# Side-chain substitutions in a minibinder against a tetracycline repressor-like domain

A phenylalanine stands out at one end of the target site, among arginines on a largely helical surface. The target is a tetracycline repressor-like C-terminal domain-containing protein, and the binder is an 89-residue miniprotein that meets it through its second and third helices. All structures are computed, and every effect reported reflects a model's assessment of the interface, not a measurement.

Target sequence: MRDDLVTVLEFMRRRGLAKRHSALLRSVITQMHAHKELWRAYDENVIAARRATLRAVLRRGRESGEIRADVDLELLADLFTGPMLARAMLHEWKELPDGLAERIVDTVLEGVSPRR

Starting binder: MIKDIKELIELLKKKKEETKNPYIKEDISMAIFYLQYLEFILSKSDDGGDDDYIKNKSIAVILVLMEILDNDPDVVEILKKLLKKVKRR

Computed backbone of the complex, before any changes:
């Protein structure tokens, strides 16, 4: 579970370091506000696919007991991806240091693991 | 040009189903979105949009697509042909 989550977030981090792609994505996000068809396309192709991958990993972790049974997995998926997205929106992707994916995963998992 | 983009989207959907690598699946999904965005901005050219702005944006999109899909030489060649068409407009 941990290694799969780190792999997903590291993929997001590396994509955020690609300056040409990041610049294009910021420009496109501005246009999505004005054009719901673009937002729908982004949601269907990008957000939904990543969410499905995370949901599958997290569901297995809850079944295995690595995550407490009462945890809302949709909220948990947001907790894993939120820090990467916040840095993309509030800062240029320059603040994506090595090890960030691991630190995010370890911090969040500590909050949802069984205490005992 | 729109026809070429739609054909590439369908090719990528097929490639997405065929691969078991989740990172290639995610790259293909992002590429499909950017092709749909390319369709969107090119339709604005037909509605009397700024042709130079649309041309430069289309070039930027195609270059990003080539970076995302650089592991598939057949797709890269299709993108190179599409890029040449955009530059001639």
């Amino acid at each position: 579970m941990r290694d799969d989550l780190v792999t997903v977030l590291e993929f997001m981090r590396r994509r955020g370091l690609a300056k040409r792609h990041s610049a294009l994505l910021r420009s496109v996000i501005t246009q999505m506000h004005a054009h719901k068809e673009l937002w729908r396309a982004y949601d269907e192709n990008v957000i939904a696919a990543r969410r499905a991958t995370l949901r599958a990993v997290l569901r297995r972790g809850r079944e295995s007991g690595e995550i407490r049974a009462d945890v809302d997995l949709e909220l948990l998926a947001d907790l894993f991806t939120g820090p990467m997205l916040a840095r993309a929106m509030l800062h240029e992707w320059k603040e994506l240091p090595d090890g960030l994916a691991e630190r995010i995963v370890d911090t969040v998992l500590e909050g949802v693991s069984p205490r005992r | 040009m729109i026809k070429d983009i739609k054909e590439l989207i369908e090719l990528l959907k097929k490639k997405k189903e065929e691969t078991k690598n989740p990172y290639i699946k995610e790259d293909i999904s992002m590429a499909i979105f950017y092709l749909q965005y390319l369709e969107f901005i090119l339709s604005k050219s037909d509605d009397g949009g700024d042709d130079d702005y649309i041309k430069n944006k289309s070039i930027a999109v195609i270059l990003v697509l080539m970076e995302i899909l650089d592991n598939d030489p057949d797709v890269v060649e299709i993108l190179k042909k599409l890029l040449k068409k955009v530059k001639r407009r």

All substitutions are in the binder. Each trial is compared with the current lead, initially the starting design.

Trial 1. Arginine in place of Glu26, with phenylalanine in place of Met30, is predicted to be advantageous. Position 26, on the second helix, stays against target Phe11 and trades a salt bridge with Arg50 for a hydrogen bond to Thr53. Phe30 keeps the methionine's contacts with target His21 and Val46 and adds Phe11, Arg15 and Leu25. The broad ring plausibly fills this space better, although its effect is not isolated. Both substitutions enter the current lead.

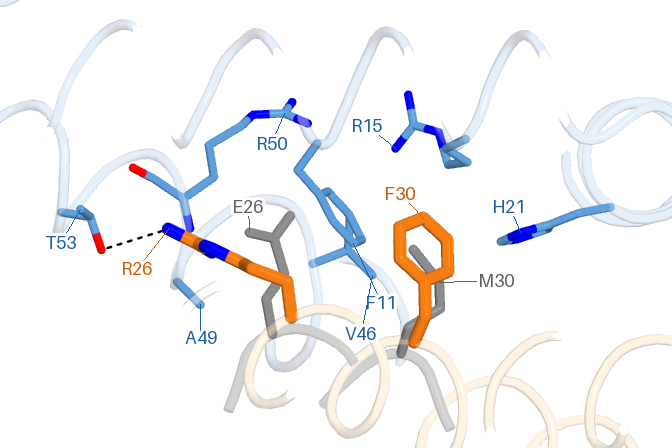
Phe30 and Arg26 near target Phe11, His21, Arg50 and Thr53, with old side chains gray, new ones orange and target residues blue. Only one of the repeated predictions is pictured each time, with dashes for its possible hydrogen bonds; a bond that most other predictions lack is treated as absent in the text.

Trial 2. Histidine in place of Phe33 and glutamine in place of Tyr37 are strongly disfavored by the calculation, which finds no reliable binding pose. In the lead, Phe33 lies against target Val28, Met32, Ala41, Tyr42 and Asn45, while Tyr37 covers Val28 and Leu38 and hydrogen-bonds to Gln31. Smaller, more polar side chains probably suit this mostly hydrophobic patch poorly.

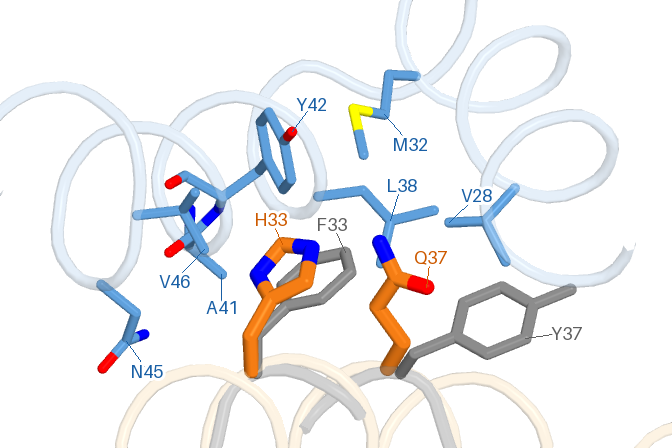
His33 and Gln37, laid onto the lead's pose, near target Val28, Leu38 and Tyr42.

Trial 3. With arginine in place of Phe30 and glutamate in place of Phe33, computed binding goes down sharply. The model cannot place the variant with confidence. Charges now replace rings that covered target Leu25, Val28 and Val46, and shielding those charges from water would likely be costly.

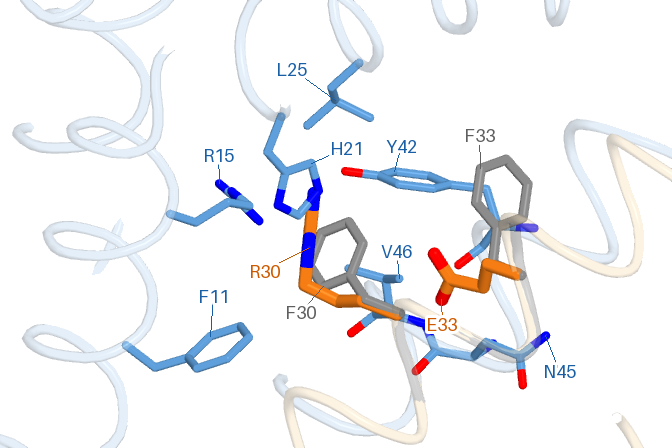
Arg30 and Glu33, superimposed on the lead's pose, near target Phe11, Leu25, Tyr42 and Val46.

Trial 4. Glycine in place of Ser29, serine in place of Phe30 and valine in place of Phe40 are predicted to be severely damaging. No dependable complex emerges. Ser29 only grazes target Asn45, so the likelier cause is the removal of the rings, Phe30 from beside target Phe11 and Leu25, and Phe40 from His35, Glu37 and Leu38.

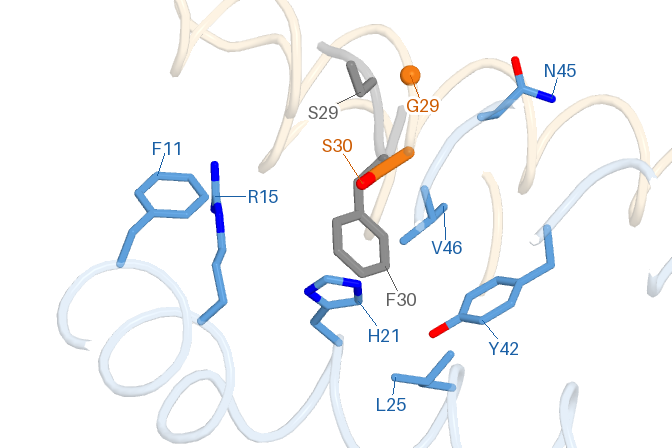
Ser30 and Gly29 with target Phe11, His21, Asn45 and Val46.

Trial 5. Proline in place of Tyr37, methionine in place of Phe40 and leucine in place of Val64 are heavily disfavored by the calculation. The binder's placement becomes uncertain. Proline cannot reproduce tyrosine's hydrogen bond to target Gln31 and may distort the second helix. The other changes could also contribute, since Phe40 covers target Leu38 and Val64, on the third helix, contacts Arg20, His21 and Leu24.

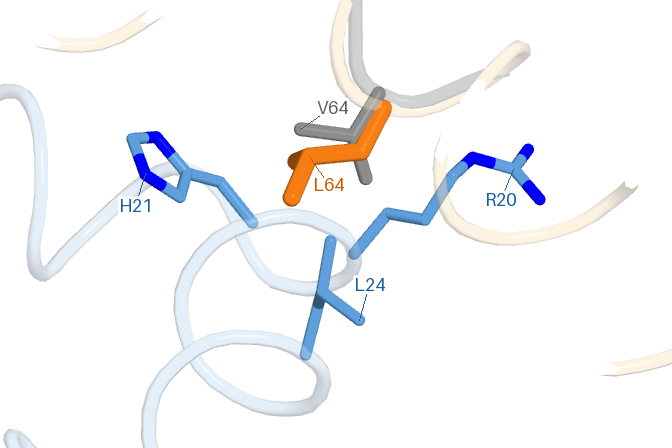
Leu64, laid onto the lead's pose, beside target Arg20, His21 and Leu24.

Trial 6. Threonine in place of Tyr34, isoleucine in place of Gln36 and leucine in place of Ile68 send computed binding far down. Tyr34 rests on target His21 and Leu24 and hydrogen-bonds to the histidine, whereas the short threonine only brushes Leu24. Ile36 keeps target Ala41 but loses the hydrogen bond to Asn45, and Leu68 preserves contact with His21. The losses at positions 34 and 36 are the likeliest explanation.

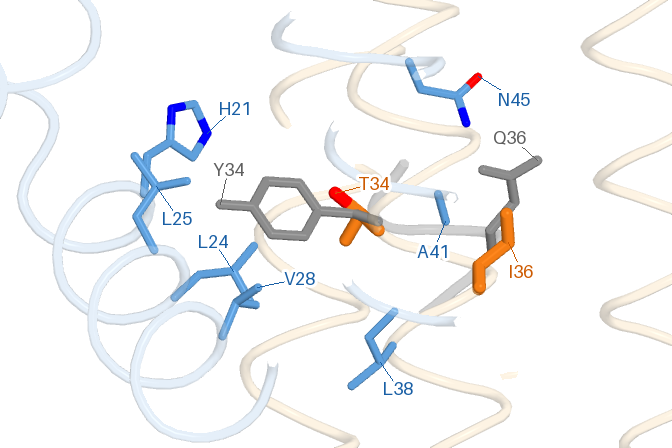
Thr34 and Ile36 near target His21, Leu24, Ala41 and Asn45.

Trial 7. Glycine in place of Ser29, with glutamate in place of Ala60, is favored by the calculation. Position 29 remains marginal to the interface. On the third helix, Glu60 packs against target Leu24, which alanine scarcely reaches, perhaps using the nonpolar stem of its side chain. Both are carried forward, suggesting that glycine alone does not explain trial 4.

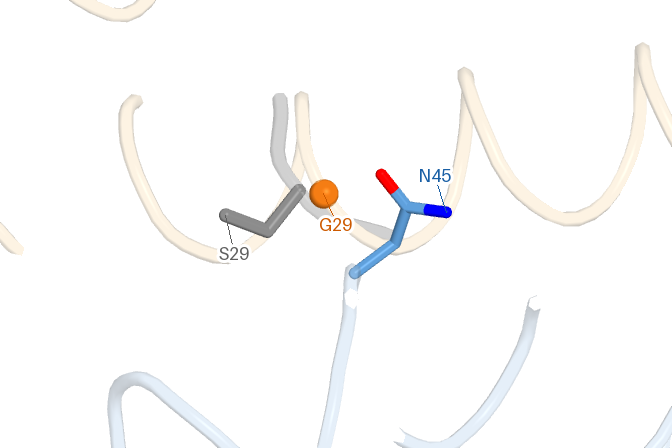
Gly29 beside target Asn45.

Trial 8. Computed binding goes up with glutamine in place of Arg26, methionine in place of Asp27 and methionine in place of Leu69. Gln26 gives up target Thr53 but keeps Phe11, packs against Val8 and hydrogen-bonds to that valine's backbone. Met27 stays on Phe11 without the aspartate's salt bridge to Arg15, and binder Phe30 now reaches target Tyr42. Position 69 has no persistent contact either way. Neutral side chains may fit better around target Phe11, and all three substitutions join the current lead.

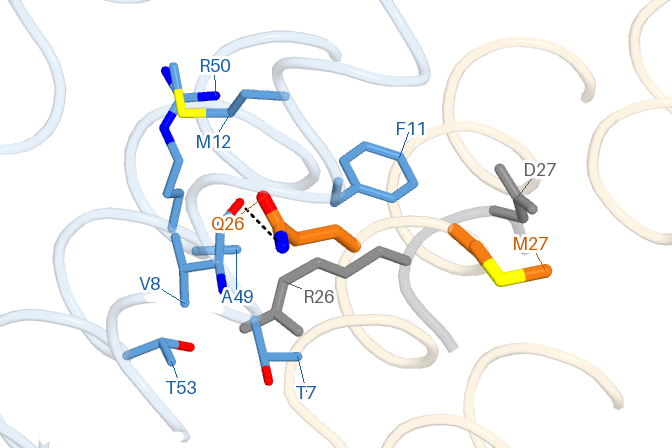
Gln26 and Met27 near target Val8, Phe11 and Thr53.

Trial 9. Glutamate in place of Lys44 and asparagine in place of Glu67 are predicted to be tolerated, with essentially no change. Either residue at position 44 only skims target His35. Asn67 loses the packing and salt bridge with target Arg20, suggesting that this ion pair contributes little. Neither substitution is retained.

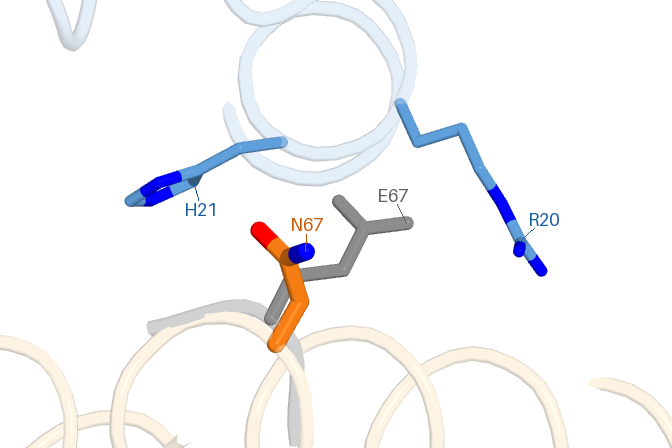
Asn67 near target Arg20 and His21.

Trial 10. Tyrosine in place of Gln26, with glutamate in place of Met27, is disfavored by the calculation. Tyr26 touches target Phe11 but loses Val8 and the backbone hydrogen bond. Glu27 forms a salt bridge with target Arg15 but leaves Phe11, as does binder Phe30. The ion pair apparently does not make up for these losses.

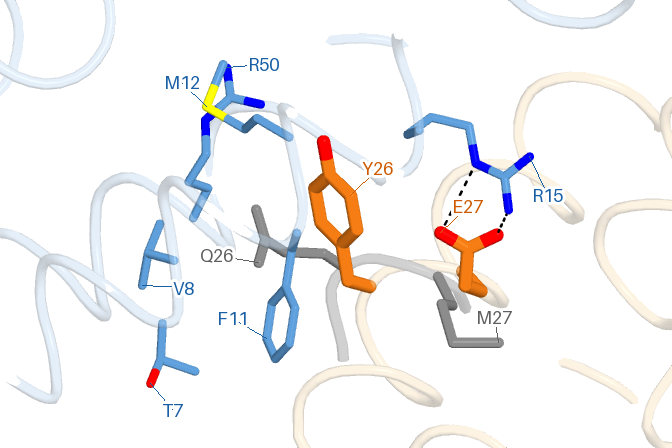
Tyr26 and Glu27 near target Val8, Phe11 and Arg15.

Trial 11. Tyrosine in place of Phe33, serine in place of Lys57 and tryptophan in place of Glu67 are predicted to be highly damaging. The model settles on no trustworthy pose. The added hydroxyl may fit poorly among target Val28, Met32 and Tyr42, and serine may be too short to replace lysine's hydrogen bond to Ser27. Trial 9 suggests that losing the Arg20 salt bridge matters little, though tryptophan's bulk could matter.

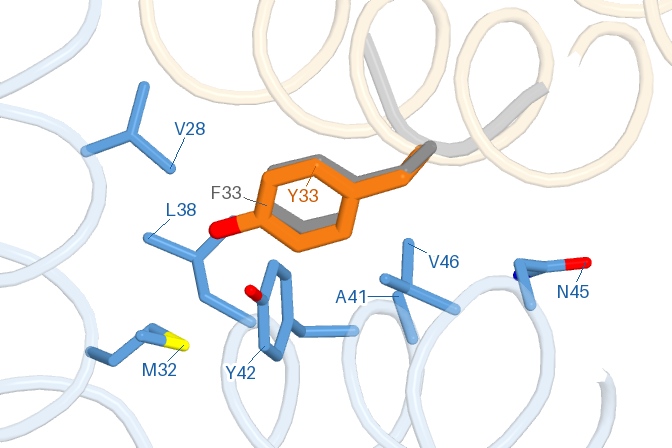
Tyr33 with target Val28, Met32, Ala41 and Tyr42.

Trial 12. Tryptophan in place of Tyr37 and valine in place of Phe40 bring computed binding down. Trp37 preserves tyrosine's contacts, including the hydrogen bond to target Gln31, and adds Leu24. Val40 loses target His35 and hardly reaches Glu37 and Leu38, making the smaller side chain the more probable cause.

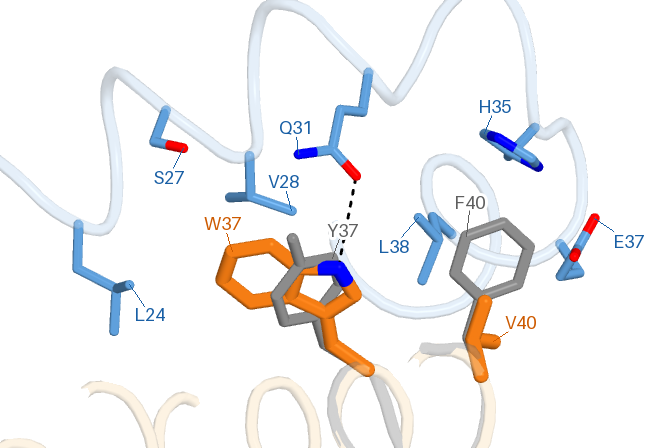
Trp37 and Val40 near target Leu24, Gln31, His35 and Leu38.

Trial 13. Methionine in place of Tyr23, with histidine in place of Tyr37, is predicted to be damaging. Met23 meets the same target residues as tyrosine: Thr7, Glu10, Phe11 and Arg14. His37 keeps target Val28 and Leu38 but loses all contact with Gln31, which may account for the decline.

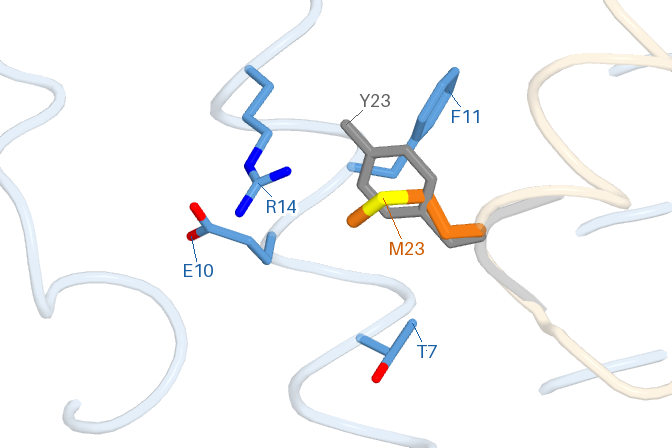
Met23 beside target Thr7, Glu10, Phe11 and Arg14.

Trial 14. The calculation disfavors methionine in place of Gln26 together with leucine in place of Phe33. Met26 keeps target Phe11 but loses Val8 and its backbone hydrogen bond. Leu33 retains target Ala41 and Tyr42 but falls short of Val28 and Met32, suggesting that size matters here as well as hydrophobicity.

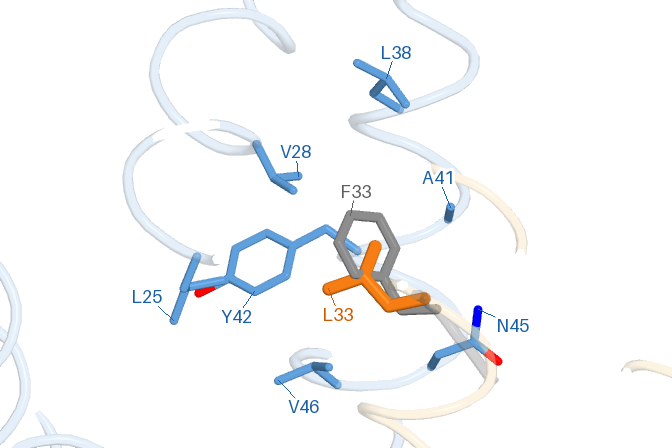
Leu33 near target Val28, Ala41 and Tyr42.

Trial 15. With arginine in place of Tyr34 and isoleucine in place of Val64, computed binding goes steeply down. No convincing pose is found. Both original residues lie against target His21 and Leu24. Arginine brings positive charge toward target Arg20 and isoleucine adds bulk, and either could disturb the fit.

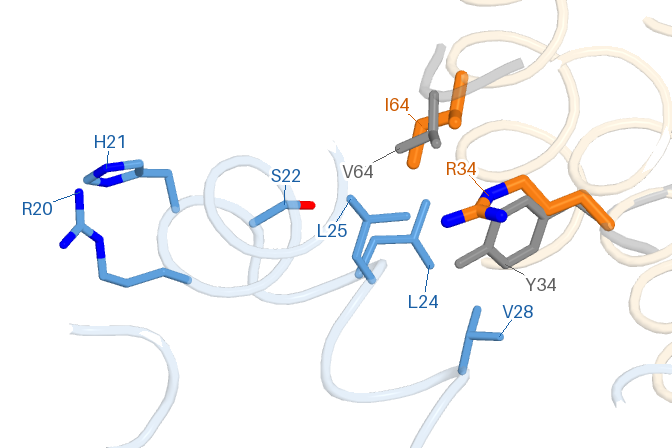
Arg34 and Ile64 with target Arg20, His21 and Leu24.

Trial 16. Isoleucine in place of Gln26, methionine in place of Phe40 and arginine in place of Tyr53 are strongly disfavored by the calculation. Ile26 keeps target Val8 and Phe11, but its side chain cannot hydrogen-bond. Met40 makes only glancing contact with target His35 and Leu38, and Arg53 loses tyrosine's faint contact with Gln31. Weakening both ends of the interface at once may explain the large drop.

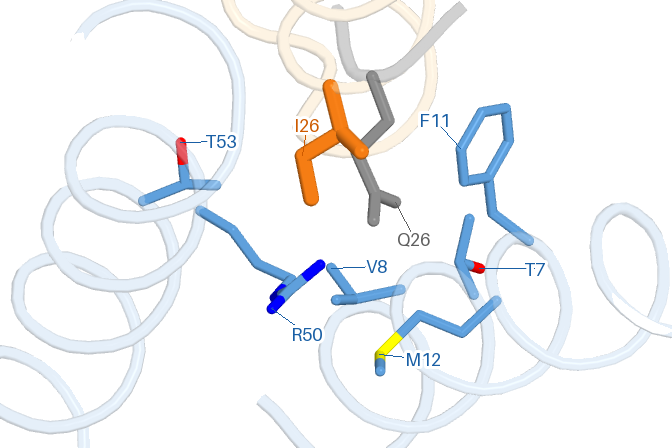
Ile26 near target Thr7, Val8 and Phe11.

Trial 17. Methionine in place of Lys57, with isoleucine in place of Val64, is predicted to be very damaging. Met57 exchanges the hydrogen bond to target Ser27 for packing on Leu24. Ile64 keeps Leu24 but shifts from Arg20 and His21 to Leu25, and binder Phe30 also loses His21. The rearrangement suggests a displaced binder, though neither substitution is tested alone.

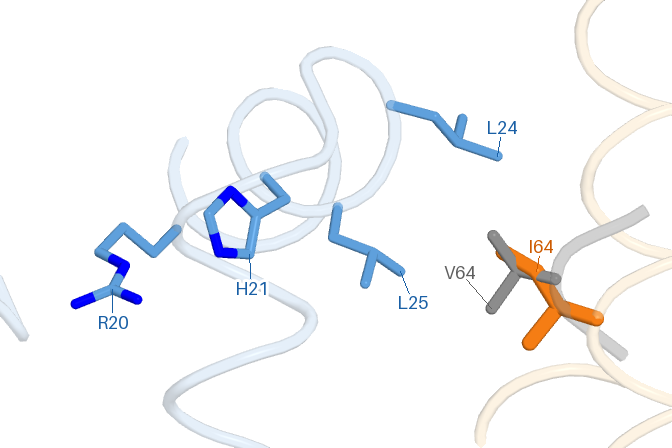
Ile64 near target Arg20, His21, Leu24 and Leu25.

The best design is the lead from trial 8, carrying Gln26, Met27, Gly29, Phe30, Glu60 and Met69. Its interface is confidently modelled, and its predicted binding is far better than that of the start.

Final binder: MIKDIKELIELLKKKKEETKNPYIKQMIGFAIFYLQYLEFILSKSDDGGDDDYIKNKSIEVILVLMEIMDNDPDVVEILKKLLKKVKRR

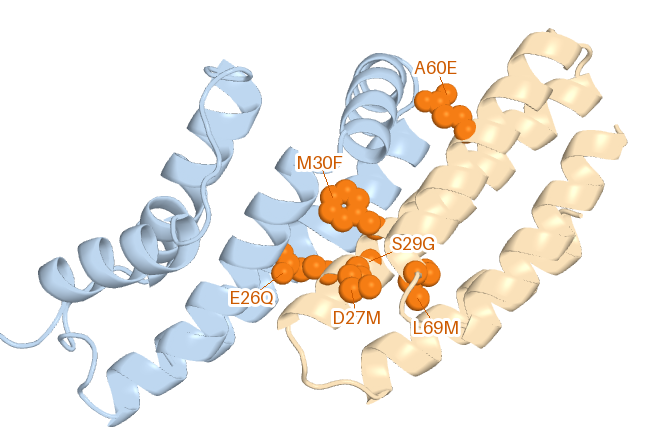
The final complex, with the target pale blue, the binder pale orange and side chains that differ from the start as orange spheres.

Because every trial combines substitutions, preferences at single positions are inferences. The predictions favor an aromatic face on the binder's second helix: Phe30 between target Phe11, His21 and Val46, Phe33 against Val28 and Tyr42, and Phe40 over His35 and Leu38. Positions 34 and 37 appear to need rings that also hydrogen-bond, to target His21 and Gln31 respectively, as tyrosine does.

Around target Phe11, the predictions favor neutral side chains, with Gln26 reaching the Val8 backbone and Met27 supplying packing. On the third helix, they favor Lys57 bonded to target Ser27, Glu60 against Leu24 and a compact valine at position 64. Salt bridges to the target's arginines appear dispensable. The calculation argues against shrinking or charging the aromatic positions, putting proline in the second helix, enlarging position 64, and giving up the hydrogen bonds to target Val8, His21, Ser27, Gln31 and Asn45.